Student: The target is a HicB family antitoxin from a Flavobacteriales bacterium: MKLTALIEKSEDGWFVGQLEEFPEVLSQGKTLSEVKSNLLDALSVLVDANRESVAFNNKGKTVIREQLEVV

The starting design is this 92-residue minibinder: SNREIEQLELIFAVLMKLLKKLENKPHGEKLARKVIPDFFDRFKREFPDMDKDEIIERFEKYFNREKKKGAPYFDEDSEKDLELFKEVVKEQ

Predicted structure:
């Protein structure tokens, strides 16, 4: 499974981007490569923080942990 | 409840981390104004009994507590993120 970045070049020459799959993941950069990297960094922050929130919500519960690979 | 408040504060922490990444760049405020409504929709979904005023009050209290402790992402530069959050949420 691949993620899709929607990127626009602003009048000031900066690239502004958003992920389709995670609309709260937004970033900017001076180059196309930089905005893509910054989007992935912001996604990592969101994923790690959501992982912490889910762990808190399941504190004290007996759970089965299984990893899934998205293809 | 105390558990509900702790859950809310975890989400506040996520938002602050994302807003912090937007600081000090030309489109930062514009992008922050797009992120905050998405989180407000999440607050309404997960905490349906909390209104805008309560969410704002709890965010500000949480922000000031974390800033006093010297926590990452809650510094003097982040005061503008707090004020932007309050402004945008009031508009919702």
């Amino acid at each position: 499974m691949k993620l899709t970045a929607l990127i626009e070049k602003s009048e000031d020459g900066w690239f502004v981007g958003q992920l389709e799959e995670f609309p709260e993941v937004l970033s900017q950069g001076k180059t196309l490569s930089e905005v893509k990297s910054n989007l992935l960094d912001a996604l990592s922050v969101l994923v790690d923080a959501n992982r912490e929130s889910v762990a808190f919500n399941n504190k004290g519960k007996t759970v089965i942990r299984e990893q899934l690979e998205v293809v | 409840s105390n558990r509900e408040i702790e859950q809310l504060e975890l989400i506040f922490a996520v938002l602050m981390k994302l807003l912090k990444k937007l600081e000090n760049k030309p489109h930062g405020e514009k992008l922050a104004r797009k992120v905050i409504p998405d989180f407000f929709d999440r607050f309404k979904r997960e905490f349906p009994d909390m209104d805008k005023d309560e969410i704002i009050e709890r965010f500000e209290k949480y922000f000031n507590r974390e800033k006093k402790k010297g926590a990452p992402y809650f510094d003097e530069d982040s005061e503008k993120d707090l004020e932007l959050f309050k402004e945008v949420v009031k508009e919702q």

How does it sit?

Tutor: The binder's first helix, from R3 to K21, lies along the target's helical stretch from D41 to N57. Its K25–H27 loop and second helix meet the target's strands at W14, V16 and L26–Q28. Every structure and binding outcome here is computed, not measured.

Student: After F to E at position 39, how well does it bind?

Tutor: Probably less well. Both side chains only graze target E24, so the contacts explain little, though two neighbouring glutamates may repel.

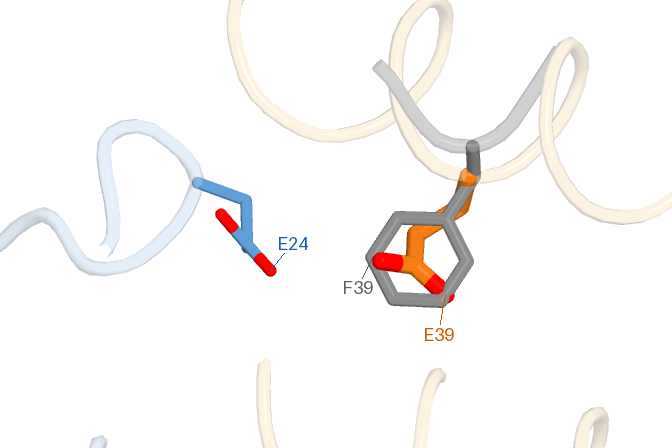
F to E at position 39 near target E24, with the old side chain gray, the new one orange and the target blue. Each close-up shows one of several predicted models, with close polar atoms joined by dashes; only those that persist from model to model count as bonds in the text.

Student: Does L to A at position 31 make a better or worse binder?

Tutor: A far worse one, by prediction. Leucine nestles against target V16, L26, S27 and Q28. With alanine no reliable pose emerges, perhaps because a methyl group cannot cover that patch.

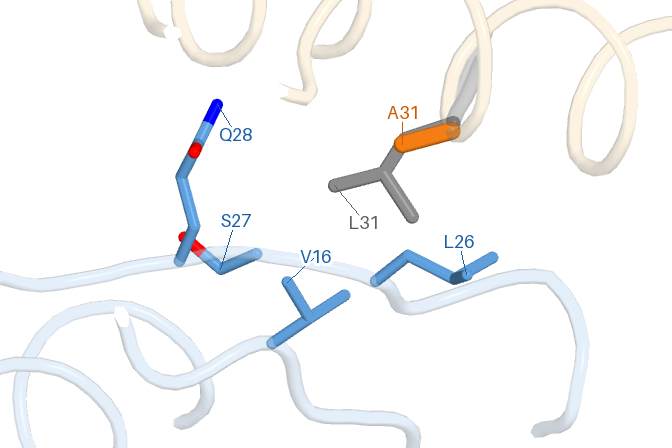
L to A at position 31, beside target V16, L26, S27 and Q28.

Student: Does H to A at position 27 leave affinity intact?

Tutor: No, predicted affinity drops sharply, and the placement becomes uncertain. Histidine hydrogen-bonds to target D12 and rests against W14, V16 and Q28, while its backbone bonds to Q28. Alanine presumably cannot replace a ring that supplies both polar bonding and surface contact.

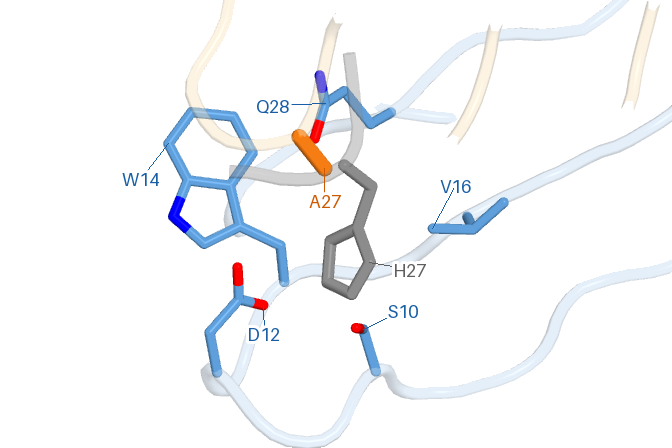
H to A at position 27, among target D12, W14, V16 and Q28.

Student: Does K to E at position 25 weaken or strengthen the association?

Tutor: It is predicted to weaken it greatly, leaving no dependable pose. Lysine lies against target W14 and Q28, and reversing its charge may be costly on this acidic target.

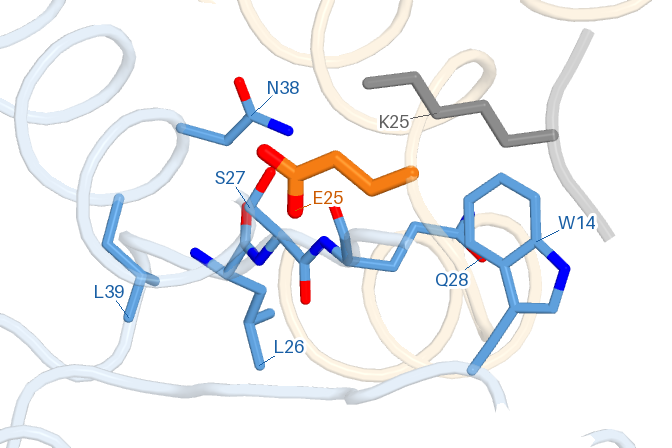
K to E at position 25, laid onto the earlier design's pose near target W14 and Q28.

Student: How does it bind after L to E at position 10?

Tutor: Probably less well. Leucine sits against target S53 and F56, whereas glutamate only skims them and E52. Lost hydrophobic contact and a like charge nearby may outweigh a new hydrogen bond from binder H27 to target S10.

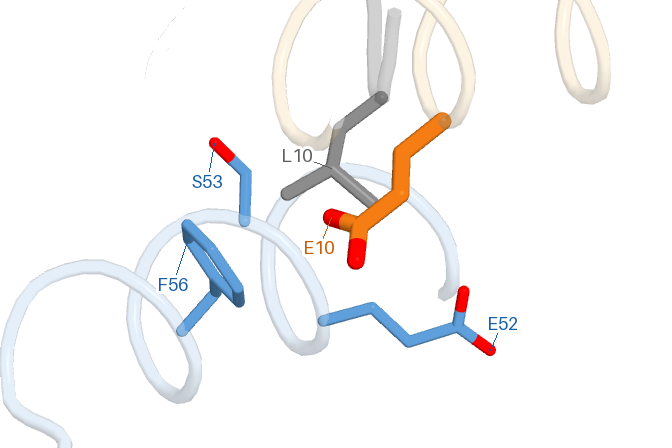
L to E at position 10, near target E52, S53 and F56.

Student: Is it better or worse with K to T at position 25?

Tutor: Worse, in the prediction. Threonine gains a hydrogen bond to target Q28 but no longer reaches W14. Other contacts shift too, so the cause is hard to isolate.

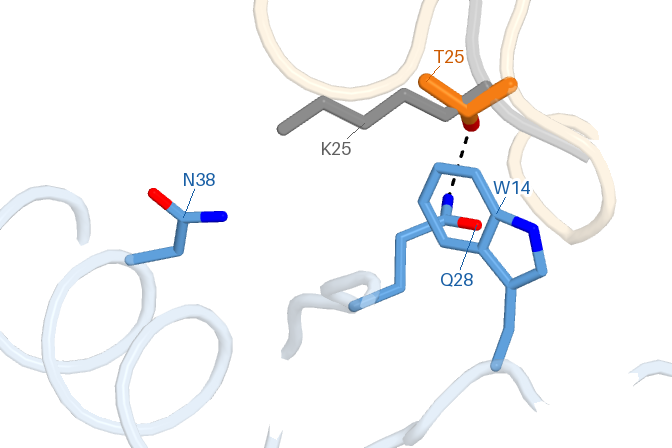
K to T at position 25, near target W14 and Q28.

Student: Is affinity preserved by K to M at position 25?

Tutor: No, computed affinity falls steeply. Lysine's contacts with target W14 and Q28 give way to an uncertain pose. Methionine is long and flexible but neutral, suggesting that length alone is insufficient.

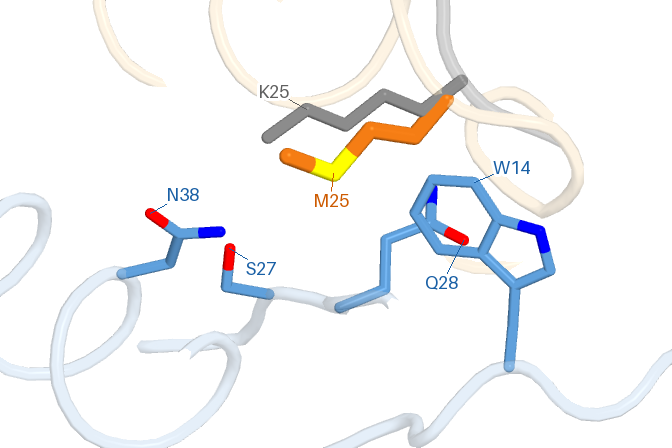
K to M at position 25, near target W14 and Q28.

Student: Does E to N at position 6 tighten or loosen the association?

Tutor: It probably loosens it. Both residues touch target F56, but binder R3 loses its hydrogen bond to the backbone of target N57. Glutamate, which favors helices more than asparagine does, may steady this end.

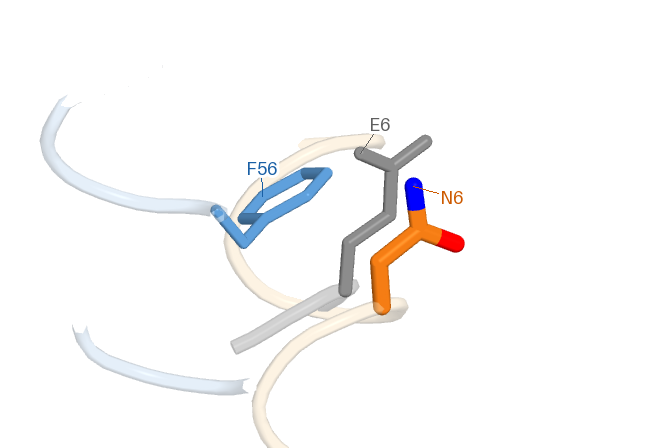
E to N at position 6, beside target F56.

Student: How well does it bind with L to I at position 31?

Tutor: Probably less well. Isoleucine meets the same target residues, V16 and L26–Q28, but binder H27 loses side-chain contact with target Q28, and binder Q7 with target F56. Branching nearer the backbone may alter the fit.

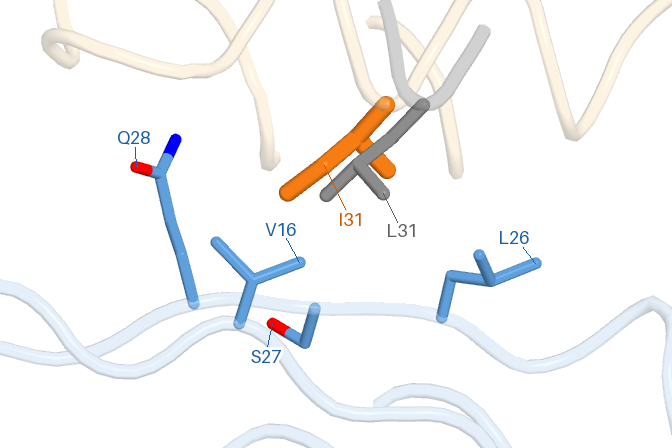
L to I at position 31, against target V16, L26, S27 and Q28.

Student: Does D to E at position 38 give a better or worse binder?

Tutor: A far better one, by prediction, and it becomes the incumbent. Aspartate scarcely reaches target P23 and E24, while glutamate, one carbon longer, settles against both. Binder K34 also meets target L26, but it does so in some weaker variants too, so reach seems the likelier reason.

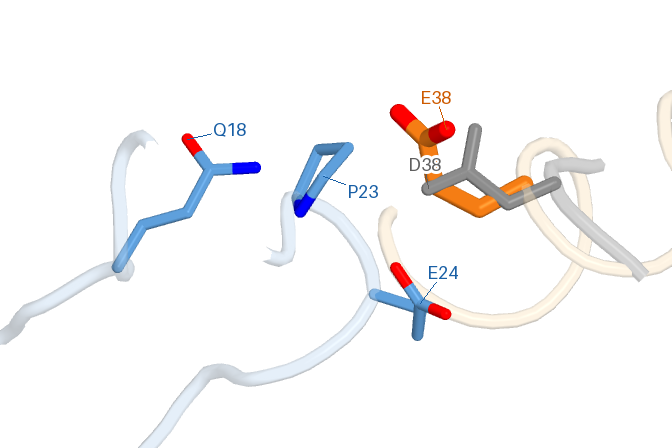
D to E at position 38, beside target P23 and E24.

Student: Does the incumbent keep its affinity after K to L at position 25?

Tutor: No, predicted affinity drops. In this design lysine touches only target Q28, and leucine does likewise. Every replacement tried here gives up the positive charge, which may be the common cost.

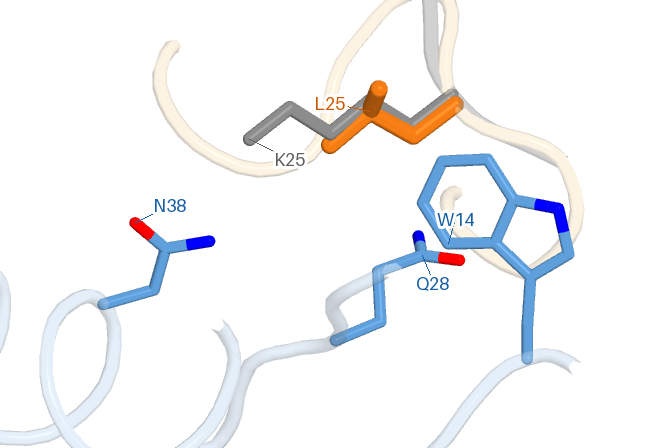
K to L at position 25, near target W14 and Q28.

Student: Does L to W at position 31 weaken or strengthen binding?

Tutor: It is expected to weaken it severely. Leucine's seat on target V16 and L26–Q28 gives way to an unreliable pose. With smaller, differently branched and larger residues all faring worse, the site seems to select for shape.

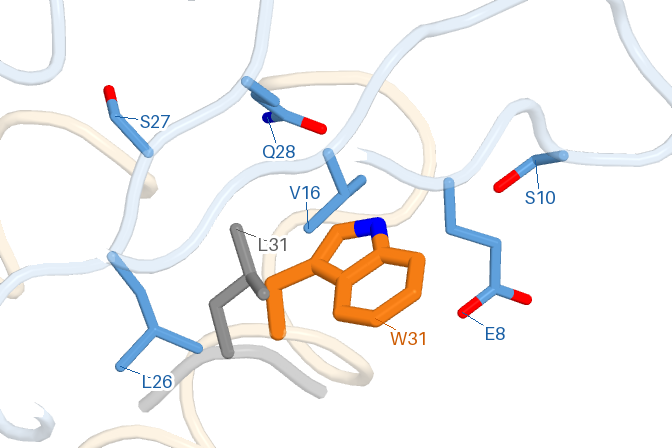
L to W at position 31, near target V16, L26, S27 and Q28.

Student: How does binding fare after L to Q at position 18?

Tutor: Probably far worse. Leucine covers target A42 and V45, while glutamine trades that for a hydrogen bond to the A42 backbone. A polar amide is apparently a poor match for this nonpolar surface.

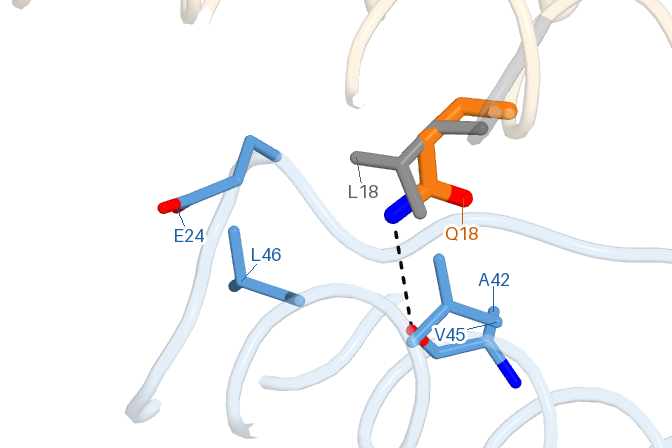
L to Q at position 18, near target A42 and V45.

Student: Is the binder better or worse for V to A at position 14?

Tutor: Better, by prediction, and this change is carried forward. Valine presses on target A49, whereas alanine just brushes V45 and A49. Binder L10 and K21 lose contact with target F56 and A42, respectively, but binder Q7 gains hydrogen bonds to the side chain and backbone of target S53. Less bulk may let the helix settle differently.

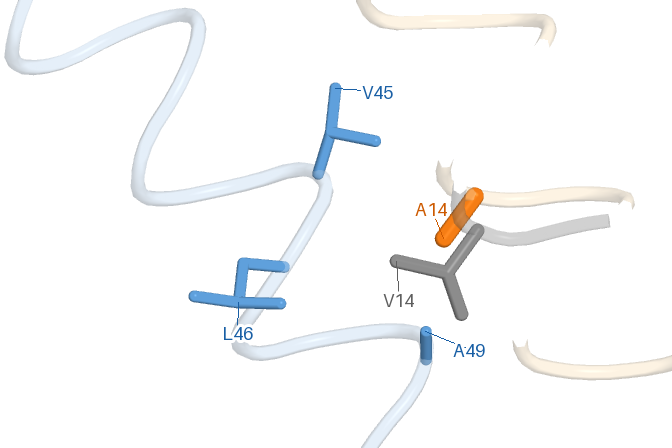
V to A at position 14, facing target V45 and A49.

Student: Does E to M at position 38 leave affinity intact?

Tutor: Yes, predicted affinity is about the same, and the incumbent keeps glutamate. Methionine also lies against target P23 and E24, supporting the idea that reach matters more than charge here.

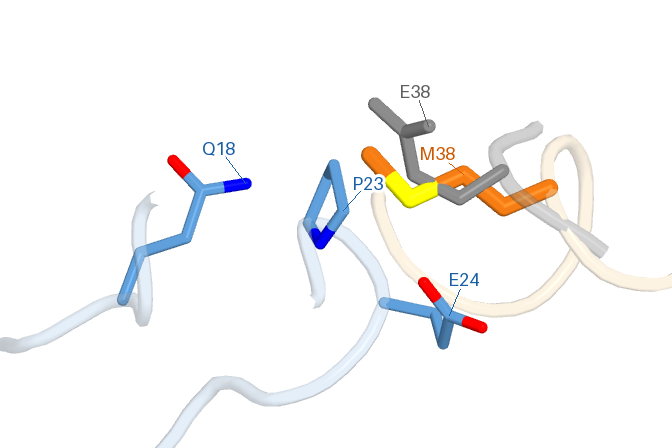
E to M at position 38, beside target P23 and E24.

Student: Does P to R at position 26 weaken or strengthen the association?

Tutor: It probably weakens it. Arginine keeps proline's contact with target W14 and adds a salt bridge to D12, but binder K25 comes away from target Q28. Proline's rigidity may be worth more to the loop than that charge pair.

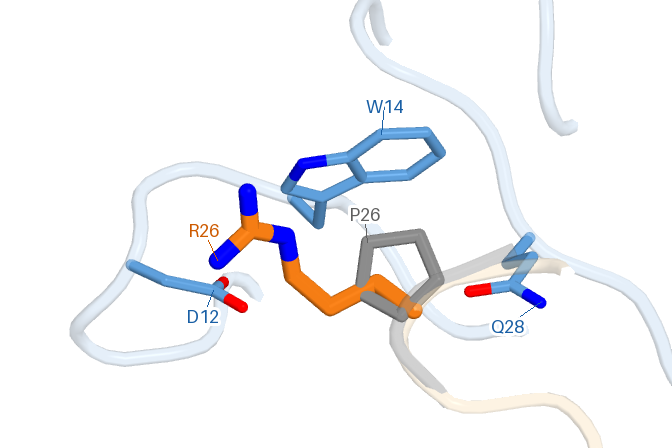
P to R at position 26, near target D12, W14 and Q28.

Student: How well does it bind after L to I at position 10?

Tutor: Probably better, and this change is kept. In the incumbent, leucine touches target E52 and S53. Isoleucine holds both and adds A49 and F56, so its shape seems to suit this stretch of helix.

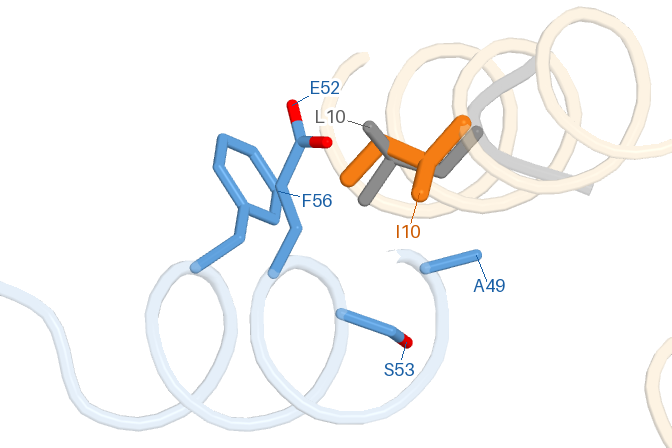
L to I at position 10, against target A49, E52, S53 and F56.

Student: Which design comes out best overall?

Tutor: The one combining D to E at position 38, V to A at position 14 and L to I at position 10: SNREIEQLEIIFAALMKLLKKLENKPHGEKLARKVIPEFFDRFKREFPDMDKDEIIERFEKYFNREKKKGAPYFDEDSEKDLELFKEVVKEQ

It is predicted to bind far better than the starting design, with a confidently modelled interface.

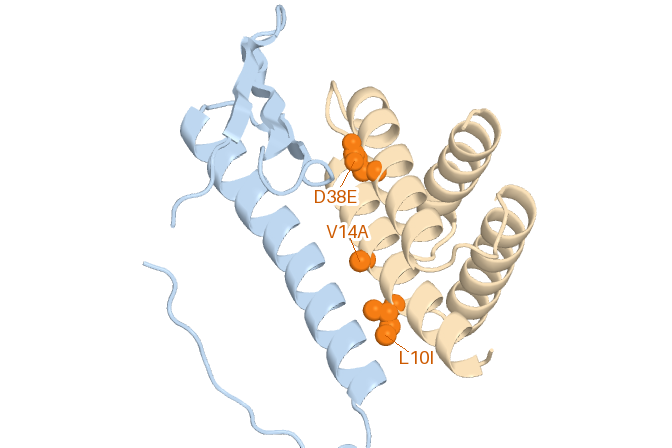
The final complex, with the target pale blue, the binder pale orange and the side chains that differ from the start as orange spheres.

Student: So what does this target want from a binder?

Tutor: Along the target's helix, the predictions favor hydrophobic binder residues of the right size: isoleucine at 10, a small alanine at 14 and leucine at 18. Beside them, binder Q7 hydrogen-bonds to target S53 and N57, and glutamate does better than asparagine at 6.

Against the target's strands, they favor the binder's K25, P26 and H27 loop, with leucine at 31. Near target P23 and E24, they favor a long side chain at 38, either glutamate or methionine, and phenylalanine over glutamate at 39.

They argue against polar replacements at 10 or 18, losing the positive charge at 25 or the ring at 27, and reshaping 31. A new hydrogen bond or salt bridge does not by itself improve predicted binding when it comes at the expense of the existing fit.